# Designing a minibinder against an archaeal deaminase

The target is a CMP/dCMP-type deaminase domain-containing protein from an unclassified Candidatus Bathyarchaeota archaeon, and the sequence may cover just one domain. Its binding site spans a stretch of strand and a neighboring region of helix and loop.

Target sequence: MTQHEEFIRICHQLAIEAGKNGDHPFGAVLVVDDKILMKAKNTVNTDKDQTRHAELNLVVASQRAYPPDLIKNSTLYASTAPCLMCTAAMWSAGIRRIVYSVTYETFAKKIPGKYRYIKCGEVYSQLGTEAEITEGVLEEEGLRVYDYWPKK

Starting minibinder, 66 residues: MTVRELYEKAKRLEENPDEEEAQAVIVELAKKRRAPSSFKDEEEKRLADEGFEIAVEILQRILAQQ

Here is the predicted structure of the unmutated complex.
Amino acid sequence: MTQHEEFIRICHQLAIEAGKNGDHPFGAVLVVDDKILMKAKNTVNTDKDQTRHAELNLVVASQRAYPPDLIKNSTLYASTAPCLMCTAAMWSAGIRRIVYSVTYETFAKKIPGKYRYIKCGEVYSQLGTEAEITEGVLEEEGLRVYDYWPKK
Amino acid sequence: MTVRELYEKAKRLEENPDEEEAQAVIVELAKKRRAPSSFKDEEEKRLADEGFEIAVEILQRILAQQ
């Protein structure tokens, strides 16, 4: 089991917790030198705020708790591909290493709807920023978190 | 502060949680862990790793209560 797989599984656990809480099943962690620095999950319904995605909550909490140098040396892990809003927040916080499990392409097939998506890596590229991005880690396993999508 | 002193601070946080102190311990141990060749032996490395984990766990618990 790789180090990326270890942290991605924690993101999956956080995603399941979010789903059980009545929120969308998404989780994220920030890691520095192989140790967890911060954990977060989606709280959109709990907080009645559509911006409370796992990655945004993570970035906000991390910036309030830690100096920028520590955050810039960290890797962000997410259970699902970050959306445009979360990607911009990650970029603003100086995060340049990103790992995620379920890609947008796979997510869109599983969760019906009309989605417009710009890949996290494309956003960084267009902003002229080099980033280390790994996608698809434990992707098939990660699809299981959507079983916890809250019922209407 | 030394690694041992930071570890002992982390242990005291288990009994007497404090947000600012937890943040400071995390930051200082993160600095030391970025320079692993500076550890005297495996015990000092173990204390740095363990102290970091303790302080992060305490901070997460504090933040969850807000």
């Amino acid at each position: 089991m790789t180090q990326h797989e270890e942290f991605i599984r924690i993101c999956h656990q956080l995603a399941i917790e979010a789903g059980k809480n009545g929120d969308h099943p998404f989780g994220a962690v920030l890691v520095v030198d192989d140790k967890i620095l911060m954990k977060a999950k989606n709280t959109v319904n709990t907080d009645k705020d559509q911006t409370r995605h796992a990655e945004l909550n993570l970035v906000v909490a991390s910036q309030r708790a830690y100096p920028p140098d520590l955050i810039k040396n960290s890797t962000l892990y997410a259970s699902t591909a970050p959306c445009l809003m979360c990607t911009a927040a990650m970029w603003s916080a100086g995060i340049r290493r990103i790992v995620y499990s379920v890609t947008y392409e796979t997510f869109a097939k599983k969760i019906p709807g009309k989605y417009r998506y710009i890949k996290c890596g494309e956003v960084y590229s267009q902003l002229g920023t080099e980033a280390e991005i790994t996608e698809g880690v434990l992707e098939e396993e990660g699809l299981r978190v959507y079983d916890y999508w809250p019922k209407k | 502060m030394t690694v041992r002193e930071l570890y002992e601070k982390a242990k005291r946080l288990e009994e007497n949680p404090d947000e600012e102190e937890a943040q400071a311990v995390i930051v200082e141990l993160a600095k030391k862990r970025r320079a692993p060749s500076s550890f005297k032996d495996e015990e000092e490395k173990r204390l740095a790793d363990e102290g970091f984990e303790i302080a992060v766990e305490i901070l997460q618990r504090i933040l969850a209560q807000q």

All structures and binding outcomes here come from a model, and none is measured. Each round mutates the binder and compares it with the reference, the best design so far. Initially, binder helix 2 lies along target Ala65, Tyr66, Pro67 and Leu70, while helix 3 covers target Lys35, Leu37 and Met38.

## Helices 2 and 3 across the site

What happens with Gln23 to Arg, Arg33 to Ala, Glu53 to Asp and Leu59 to Ala? Computed binding goes down sharply, and the model cannot place the binder reliably. In the reference, Gln23 rests on target Ala65 and Leu59 on target Tyr66, while Arg33 and Glu53 form salt bridges with target Asp34 and Lys35, respectively. No single mutation can be blamed.

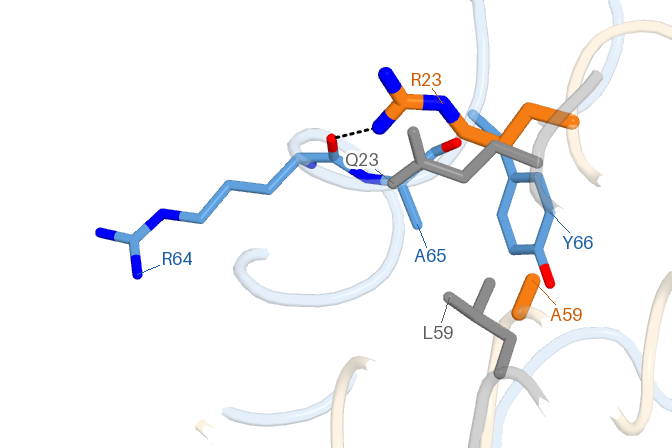
Gln23 to Arg and Leu59 to Ala near target Arg64, Ala65 and Tyr66, with old side chains gray, new ones orange and target residues blue. Each close-up shows one of several predicted models, with close polar atoms joined by dashes; the text goes by what most predictions agree on, which may be fewer bonds.

How do Arg33 to Ala, Val56 to Ala and Leu59 to Ala fare? The set is predicted to be helpful and becomes the reference. Binder position 33 gives up its salt bridge and its hydrogen bond to the target Asp33 backbone, and the other alanines only graze target Leu37 and Tyr66. Meanwhile, binder Asp49 takes over from Glu53 in pairing with target Lys35, and binder Gln60 hydrogen-bonds to the target Lys39 backbone. Smaller side chains may let the helices settle differently.

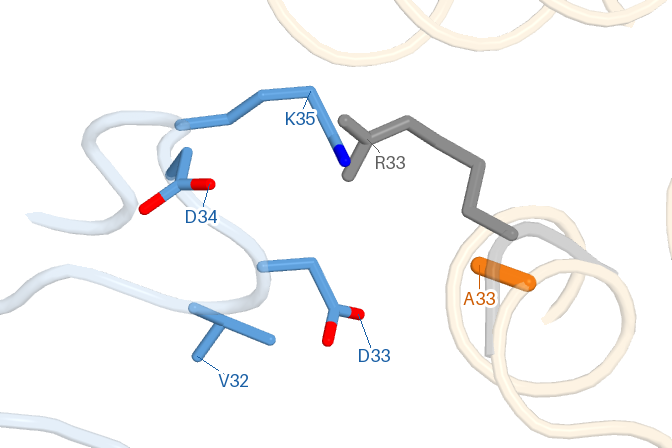
Arg33 to Ala beside target Val32, Asp33, Asp34 and Lys35.

What about Val27 to Gln, Ala56 to Glu, Glu57 to Gln and Gln60 to Thr? This variant scores far below the reference, with no dependable pose. Polar groups replace nonpolar ones facing target Pro67 and Leu37, and threonine may be too short to keep Gln60's backbone hydrogen bond. Binder Glu57 only brushed target Lys39.

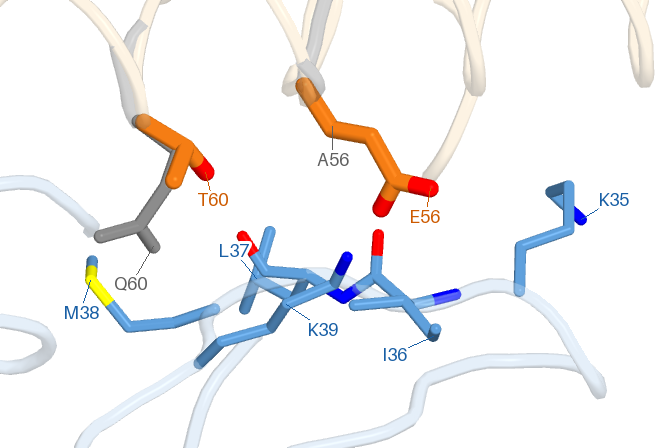
Gln60 to Thr and Ala56 to Glu, laid onto the earlier pose, near target Lys35 through Lys39.

Where do Val27 to Ile and Glu57 to Gln lead? They are predicted to be very harmful, leaving the placement uncertain. Isoleucine could crowd target Pro67, where valine sat, while glutamine removes a negative charge near target Lys39. Both positions also changed in the previous round, so their effects remain entangled.

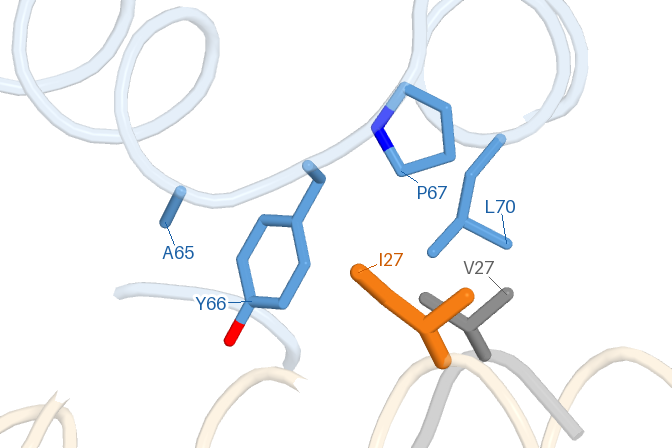
Val27 to Ile beside target Ala65, Tyr66, Pro67 and Leu70.

## Around target Ala65 and Asn73

What follows from Gln23 to Arg with Leu63 to Ile? Computed binding goes up, and both mutations carry forward. Arg23 keeps glutamine's contacts with target Ala65 and Tyr66 and adds a hydrogen bond to the Ala65 backbone, plausibly thanks to its longer reach. Binder Ile63 touches target Met38 more lightly than leucine did. Arg23 and the alanines at 33 and 59 all appeared in the first round, which casts suspicion on Glu53 to Asp or on that particular combination.

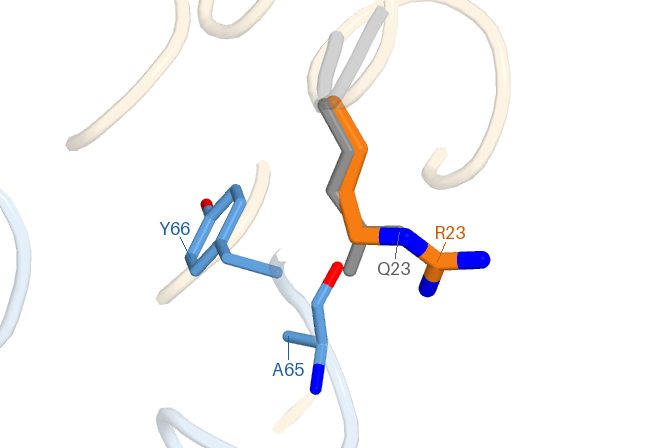
Gln23 to Arg beside target Ala65 and Tyr66.

How does the binder respond to Arg34 to His and Phe52 to Tyr? It scores far below the reference and has no convincing pose. Binder Arg34 lay against target Asn73, which histidine may not reach. Binder Phe52 covered target Lys35 and Leu37, where an added hydroxyl could be hard to accommodate.

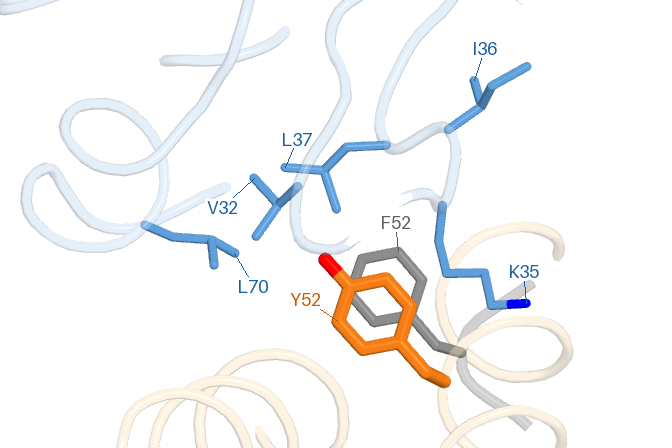
Phe52 to Tyr near target Val32, Lys35, Ile36, Leu37 and Leu70.

What is the effect of Arg23 to Glu with Ile26 to Val? The pair is predicted to be harmless but no better, so the reference stays. Glu23 loses the backbone hydrogen bond yet still lies against target Ala65 and Tyr66. Val26 keeps its Tyr66 contact, and binder Gln60 gains one with target Met38. The hydrogen bond appears dispensable here, although a gain elsewhere could mask its loss.

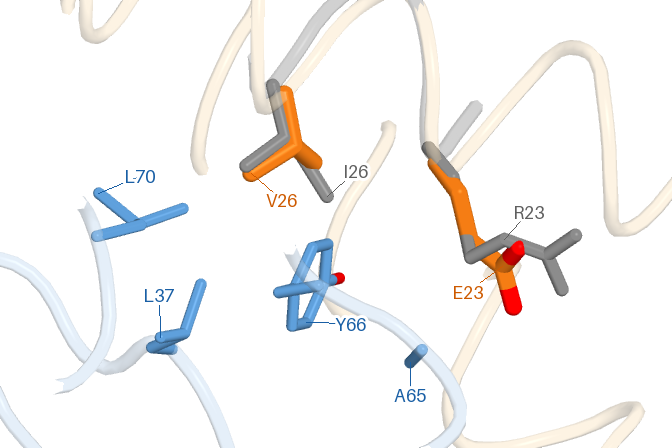
Arg23 to Glu and Ile26 to Val near target Leu37, Ala65, Tyr66 and Leu70.

And Arg23 to Met with Arg34 to Lys? Computed binding drops steeply, and no trustworthy pose emerges. Methionine cannot donate the hydrogen bond to target Ala65, but neither could glutamate. That points tentatively to binder position 34, where lysine keeps the charge but lacks arginine's broad, flat tip against target Asn73.

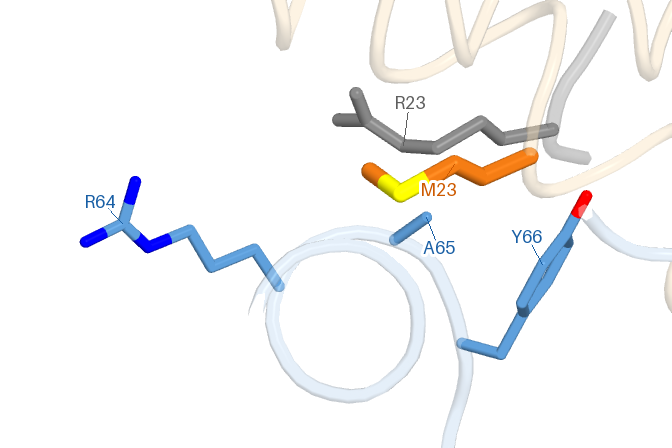
Arg23 to Met beside target Arg64, Ala65 and Tyr66.

How about Arg34 to Met and Ile63 to Val? These are predicted to be strongly harmful, with the binder's position unresolved. Methionine offers target Asn73 length without a polar tip, and valine shortens a side chain that only skimmed target Met38 and Ala65. Losing Arg34 seems the likelier cause, though it is not isolated.

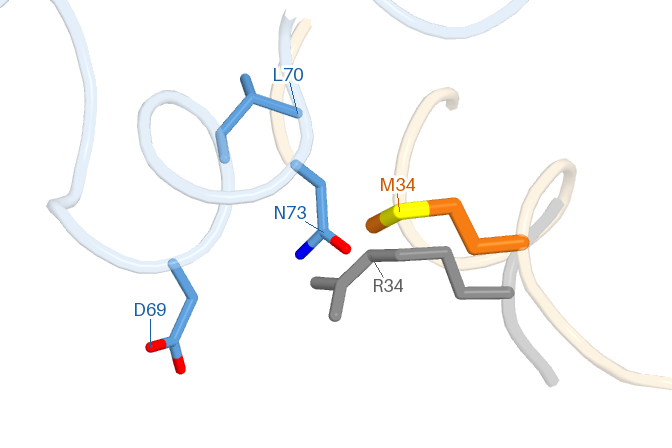
Arg34 to Met near target Asp69, Leu70 and Asn73.

What comes of Arg34 to Asn and Ala56 to Trp? The design scores far below the reference and lacks a reliable pose. Asparagine is polar but may fall short of target Asn73. Tryptophan puts a large ring where alanine already grazed target Ile36 and Leu37, so crowding is also plausible.

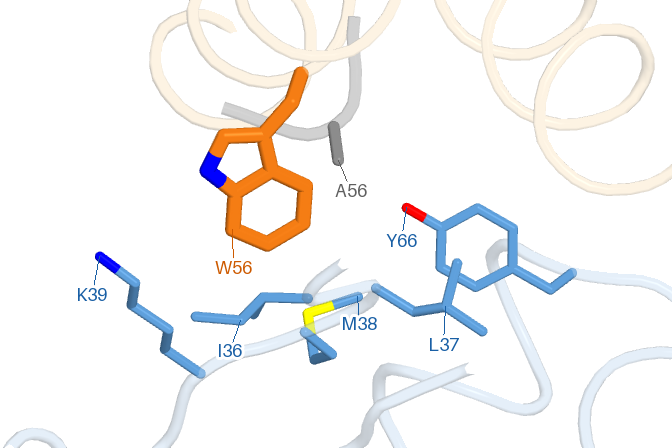
Ala56 to Trp near target Ile36, Leu37, Met38, Lys39 and Tyr66.

What do Arg23 to Lys, Phe52 to Gln and Ile63 to Leu do? Computed binding goes down a long way, and the model finds no firm placement. Lysine alters the hydrogen-bond donor facing target Ala65, and leucine restores the original residue near target Met38. Glutamine is the stronger suspect, since it takes the aromatic ring away from target Lys35 and Leu37.

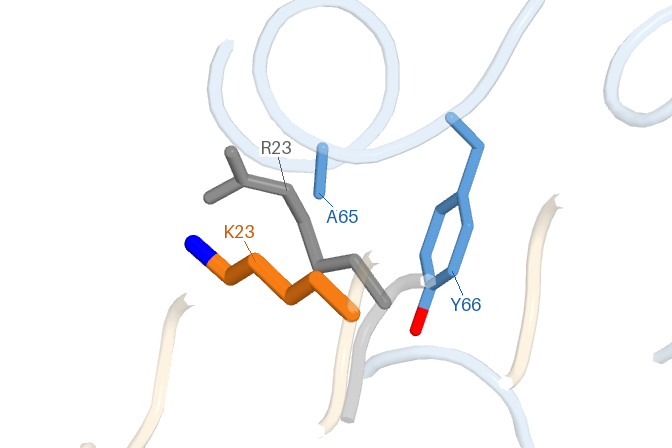
Arg23 to Lys beside target Ala65 and Tyr66.

## The nonpolar surface from target Leu37 to Tyr66

How do Arg23 to Trp and Phe52 to Trp compare? They score below the reference, and the binder shifts. Trp52 adds target Val32 and Leu70 to phenylalanine's contacts, while Trp23 lies on target Tyr66 and Pro67 without arginine's hydrogen bond. Binder Ile26 and Val27 leave Tyr66 and Pro67 for target Leu70. The larger rings seem to gain surface at the expense of the existing fit.

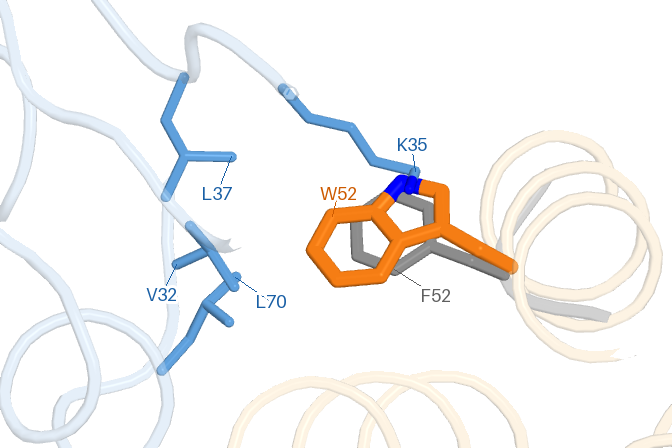
Phe52 to Trp near target Val32, Lys35, Leu37 and Leu70, with the old binder laid onto the new pose.

What results from Ile26 to Val with Phe52 to Asp? The pair is predicted to be very harmful and yields no credible pose. Val26 kept its contact with target Tyr66 in an earlier round, so aspartate is the probable culprit. Despite the positive target Lys35 nearby, a short, charged side chain is a poor cover for target Leu37.

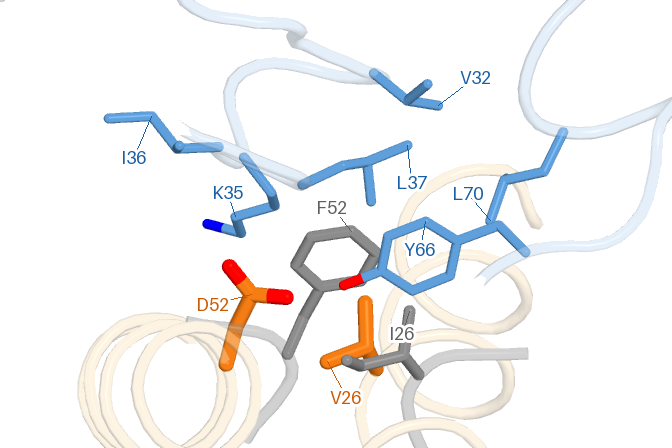
Phe52 to Asp and Ile26 to Val near target Val32, Lys35, Ile36, Leu37, Tyr66 and Leu70.

And Ile26 to Val with Arg4 to Glu? Computed binding goes up, making this the reference. Val26 stays on target Tyr66, and binder Gln60 again picks up target Met38, perhaps because the smaller residue allows closer seating. Position 4, in binder helix 1, has no stable target contact before or after, so contacts cannot explain any part it plays.

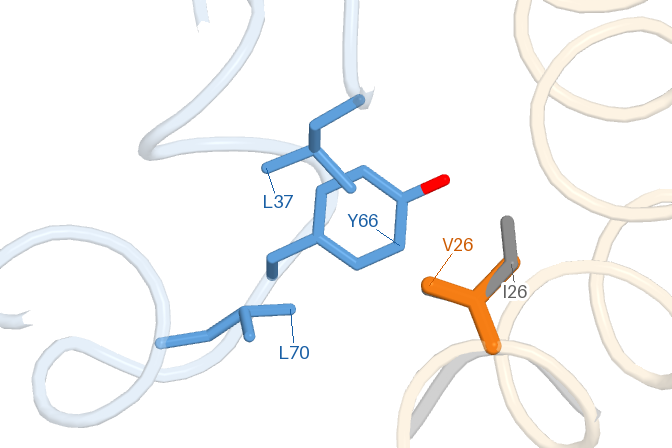
Ile26 to Val beside target Leu37, Tyr66 and Leu70.

## Along binder helix 2

What happens with Glu19 to Leu and Ala22 to Val? The variant scores above the reference and replaces it. Neither position had a lasting target contact, and Val22 still has none, but Leu19 now brushes target Arg64 and Ala65. Binder Arg23 adds a hydrogen bond to the Arg64 backbone and trades target Tyr66 for Pro67. Binder Phe52 reaches target Val32, while Glu53 and Ala56 loosen their contacts. A nonpolar extension of this edge may be what helps.

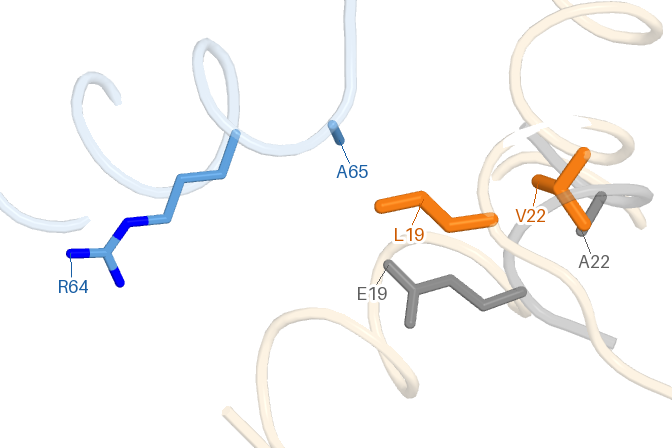
Glu19 to Leu and Ala22 to Val near target Arg64 and Ala65.

How do Glu15 to Thr, Asn16 to Glu, Ala30 to Ser and Ala59 to Gly turn out? Together they are predicted to be helpful, and all enter the reference. Ser30 hydrogen-bonds to target Asp33, which alanine only grazed. Gly59 remains in light contact with target Tyr66, and positions 15 and 16 make no steady contact. Binder Leu19, Val22 and Ala33 now nestle against target Ala65, Tyr66 and Asp33, respectively, though Phe52 leaves target Val32. The new hydrogen bond and closer fit are both plausible contributors.

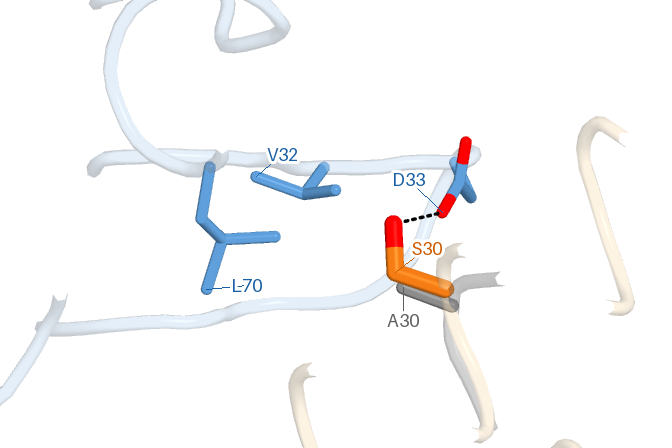
Ala30 to Ser beside target Val32, Asp33 and Leu70.

## Facing target Lys35 and Tyr66

What about Val26 to Met with Phe52 to Asp? Computed binding falls heavily, with no reliable placement. Aspartate again removes the ring from target Lys35 and Leu37. That could account for the whole loss, so little can be concluded about the longer methionine against target Tyr66.

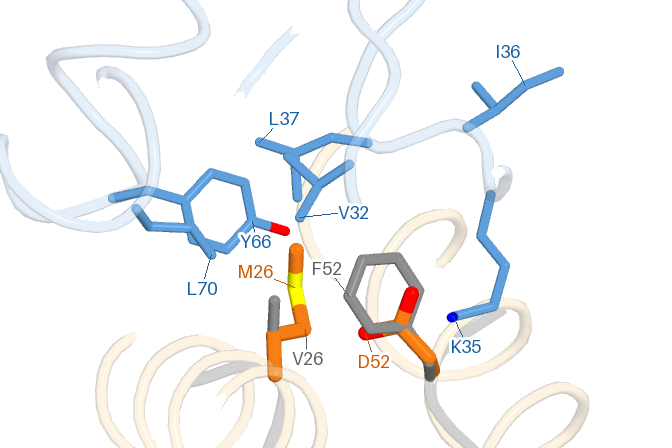
Val26 to Met and Phe52 to Asp, laid onto the earlier pose, near target Val32, Lys35, Ile36, Leu37, Tyr66 and Leu70.

Where do Phe52 to Tyr, Glu53 to Asp and Gln60 to Asn leave the design? It scores far below the reference. Asp53 gains a salt bridge with target Lys35, and Asn60 keeps the hydrogen bond to the target Lys39 backbone. However, Tyr52 loses target Leu37, and binder Ser30 and Ala33 lose target Asp33. The added charge pair apparently cannot offset those losses.

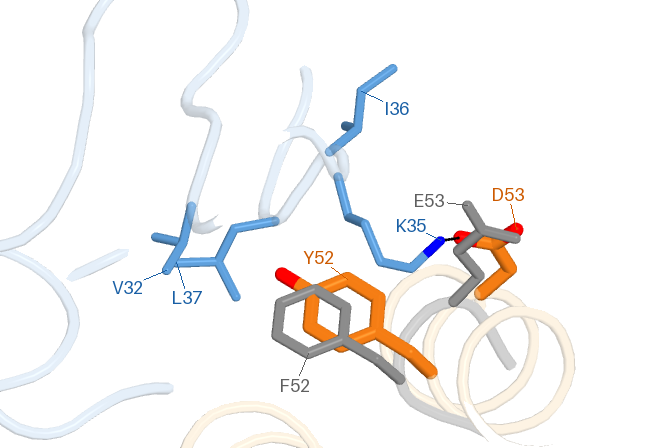
Phe52 to Tyr and Glu53 to Asp beside target Val32, Lys35, Ile36 and Leu37.

How do Val26 to Phe and Val27 to Ile fare? They are predicted to be strongly harmful, and the pose becomes uncertain. Both enlarge valines that sat against target Tyr66 and Pro67, which suggests crowding. Ile27 also appeared in an earlier steep drop, but it is never tested alone.

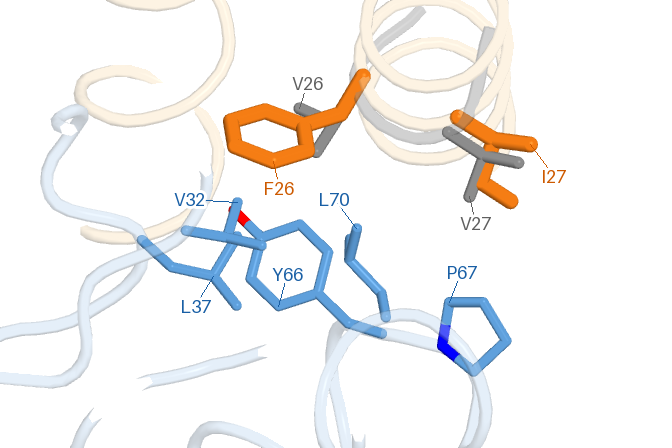
Val26 to Phe and Val27 to Ile near target Val32, Leu37, Tyr66, Pro67 and Leu70.

## What this target wants

The best design comes from the round that introduces Ser30 and Gly59. It scores far above the start, and its predicted interface is confident.

Final sequence: MTVEELYEKAKRLETEPDLEEVRAVVVELSKKARAPSSFKDEEEKRLADEGFEIAAEIGQRIIAQQ

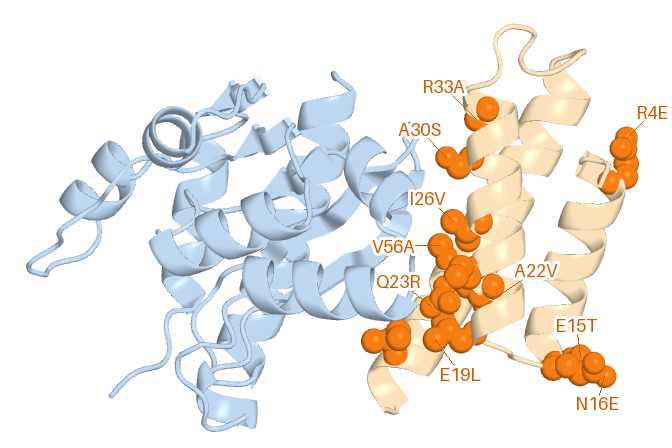
The final complex, with the target pale blue, the binder pale orange and side chains that differ from the start as orange spheres.

The predictions favor compact nonpolar side chains against target Tyr66 and Pro67, supplied by binder Val22, Val26 and Val27, with Leu19 and Ile63 near target Ala65. They favor binder Phe52 over target Lys35 and Leu37, and small residues at binder positions 33, 56 and 59.

Around this packing, the favored polar contacts are binder Arg23 to the target Arg64 and Ala65 backbone, Gln60 to the target Lys39 backbone, and Asp49 to target Lys35, which binder Glu53 also touches. Binder Ser30 and Arg34 engage target Asp33. Arg34 also rests on target Asn73, and despite its proximity to the like-charged target Arg97, every variant replacing it scores far lower.

The predictions argue against replacing binder Phe52 or Arg34, enlarging positions 27 or 56, putting an aromatic ring at 26, or shortening Glu53 and Gln60. Because mutations always come in groups, these are inferences from recurring patterns. Overall, the model prefers a close fit with well-placed hydrogen bonds to extra bulk or an extra salt bridge.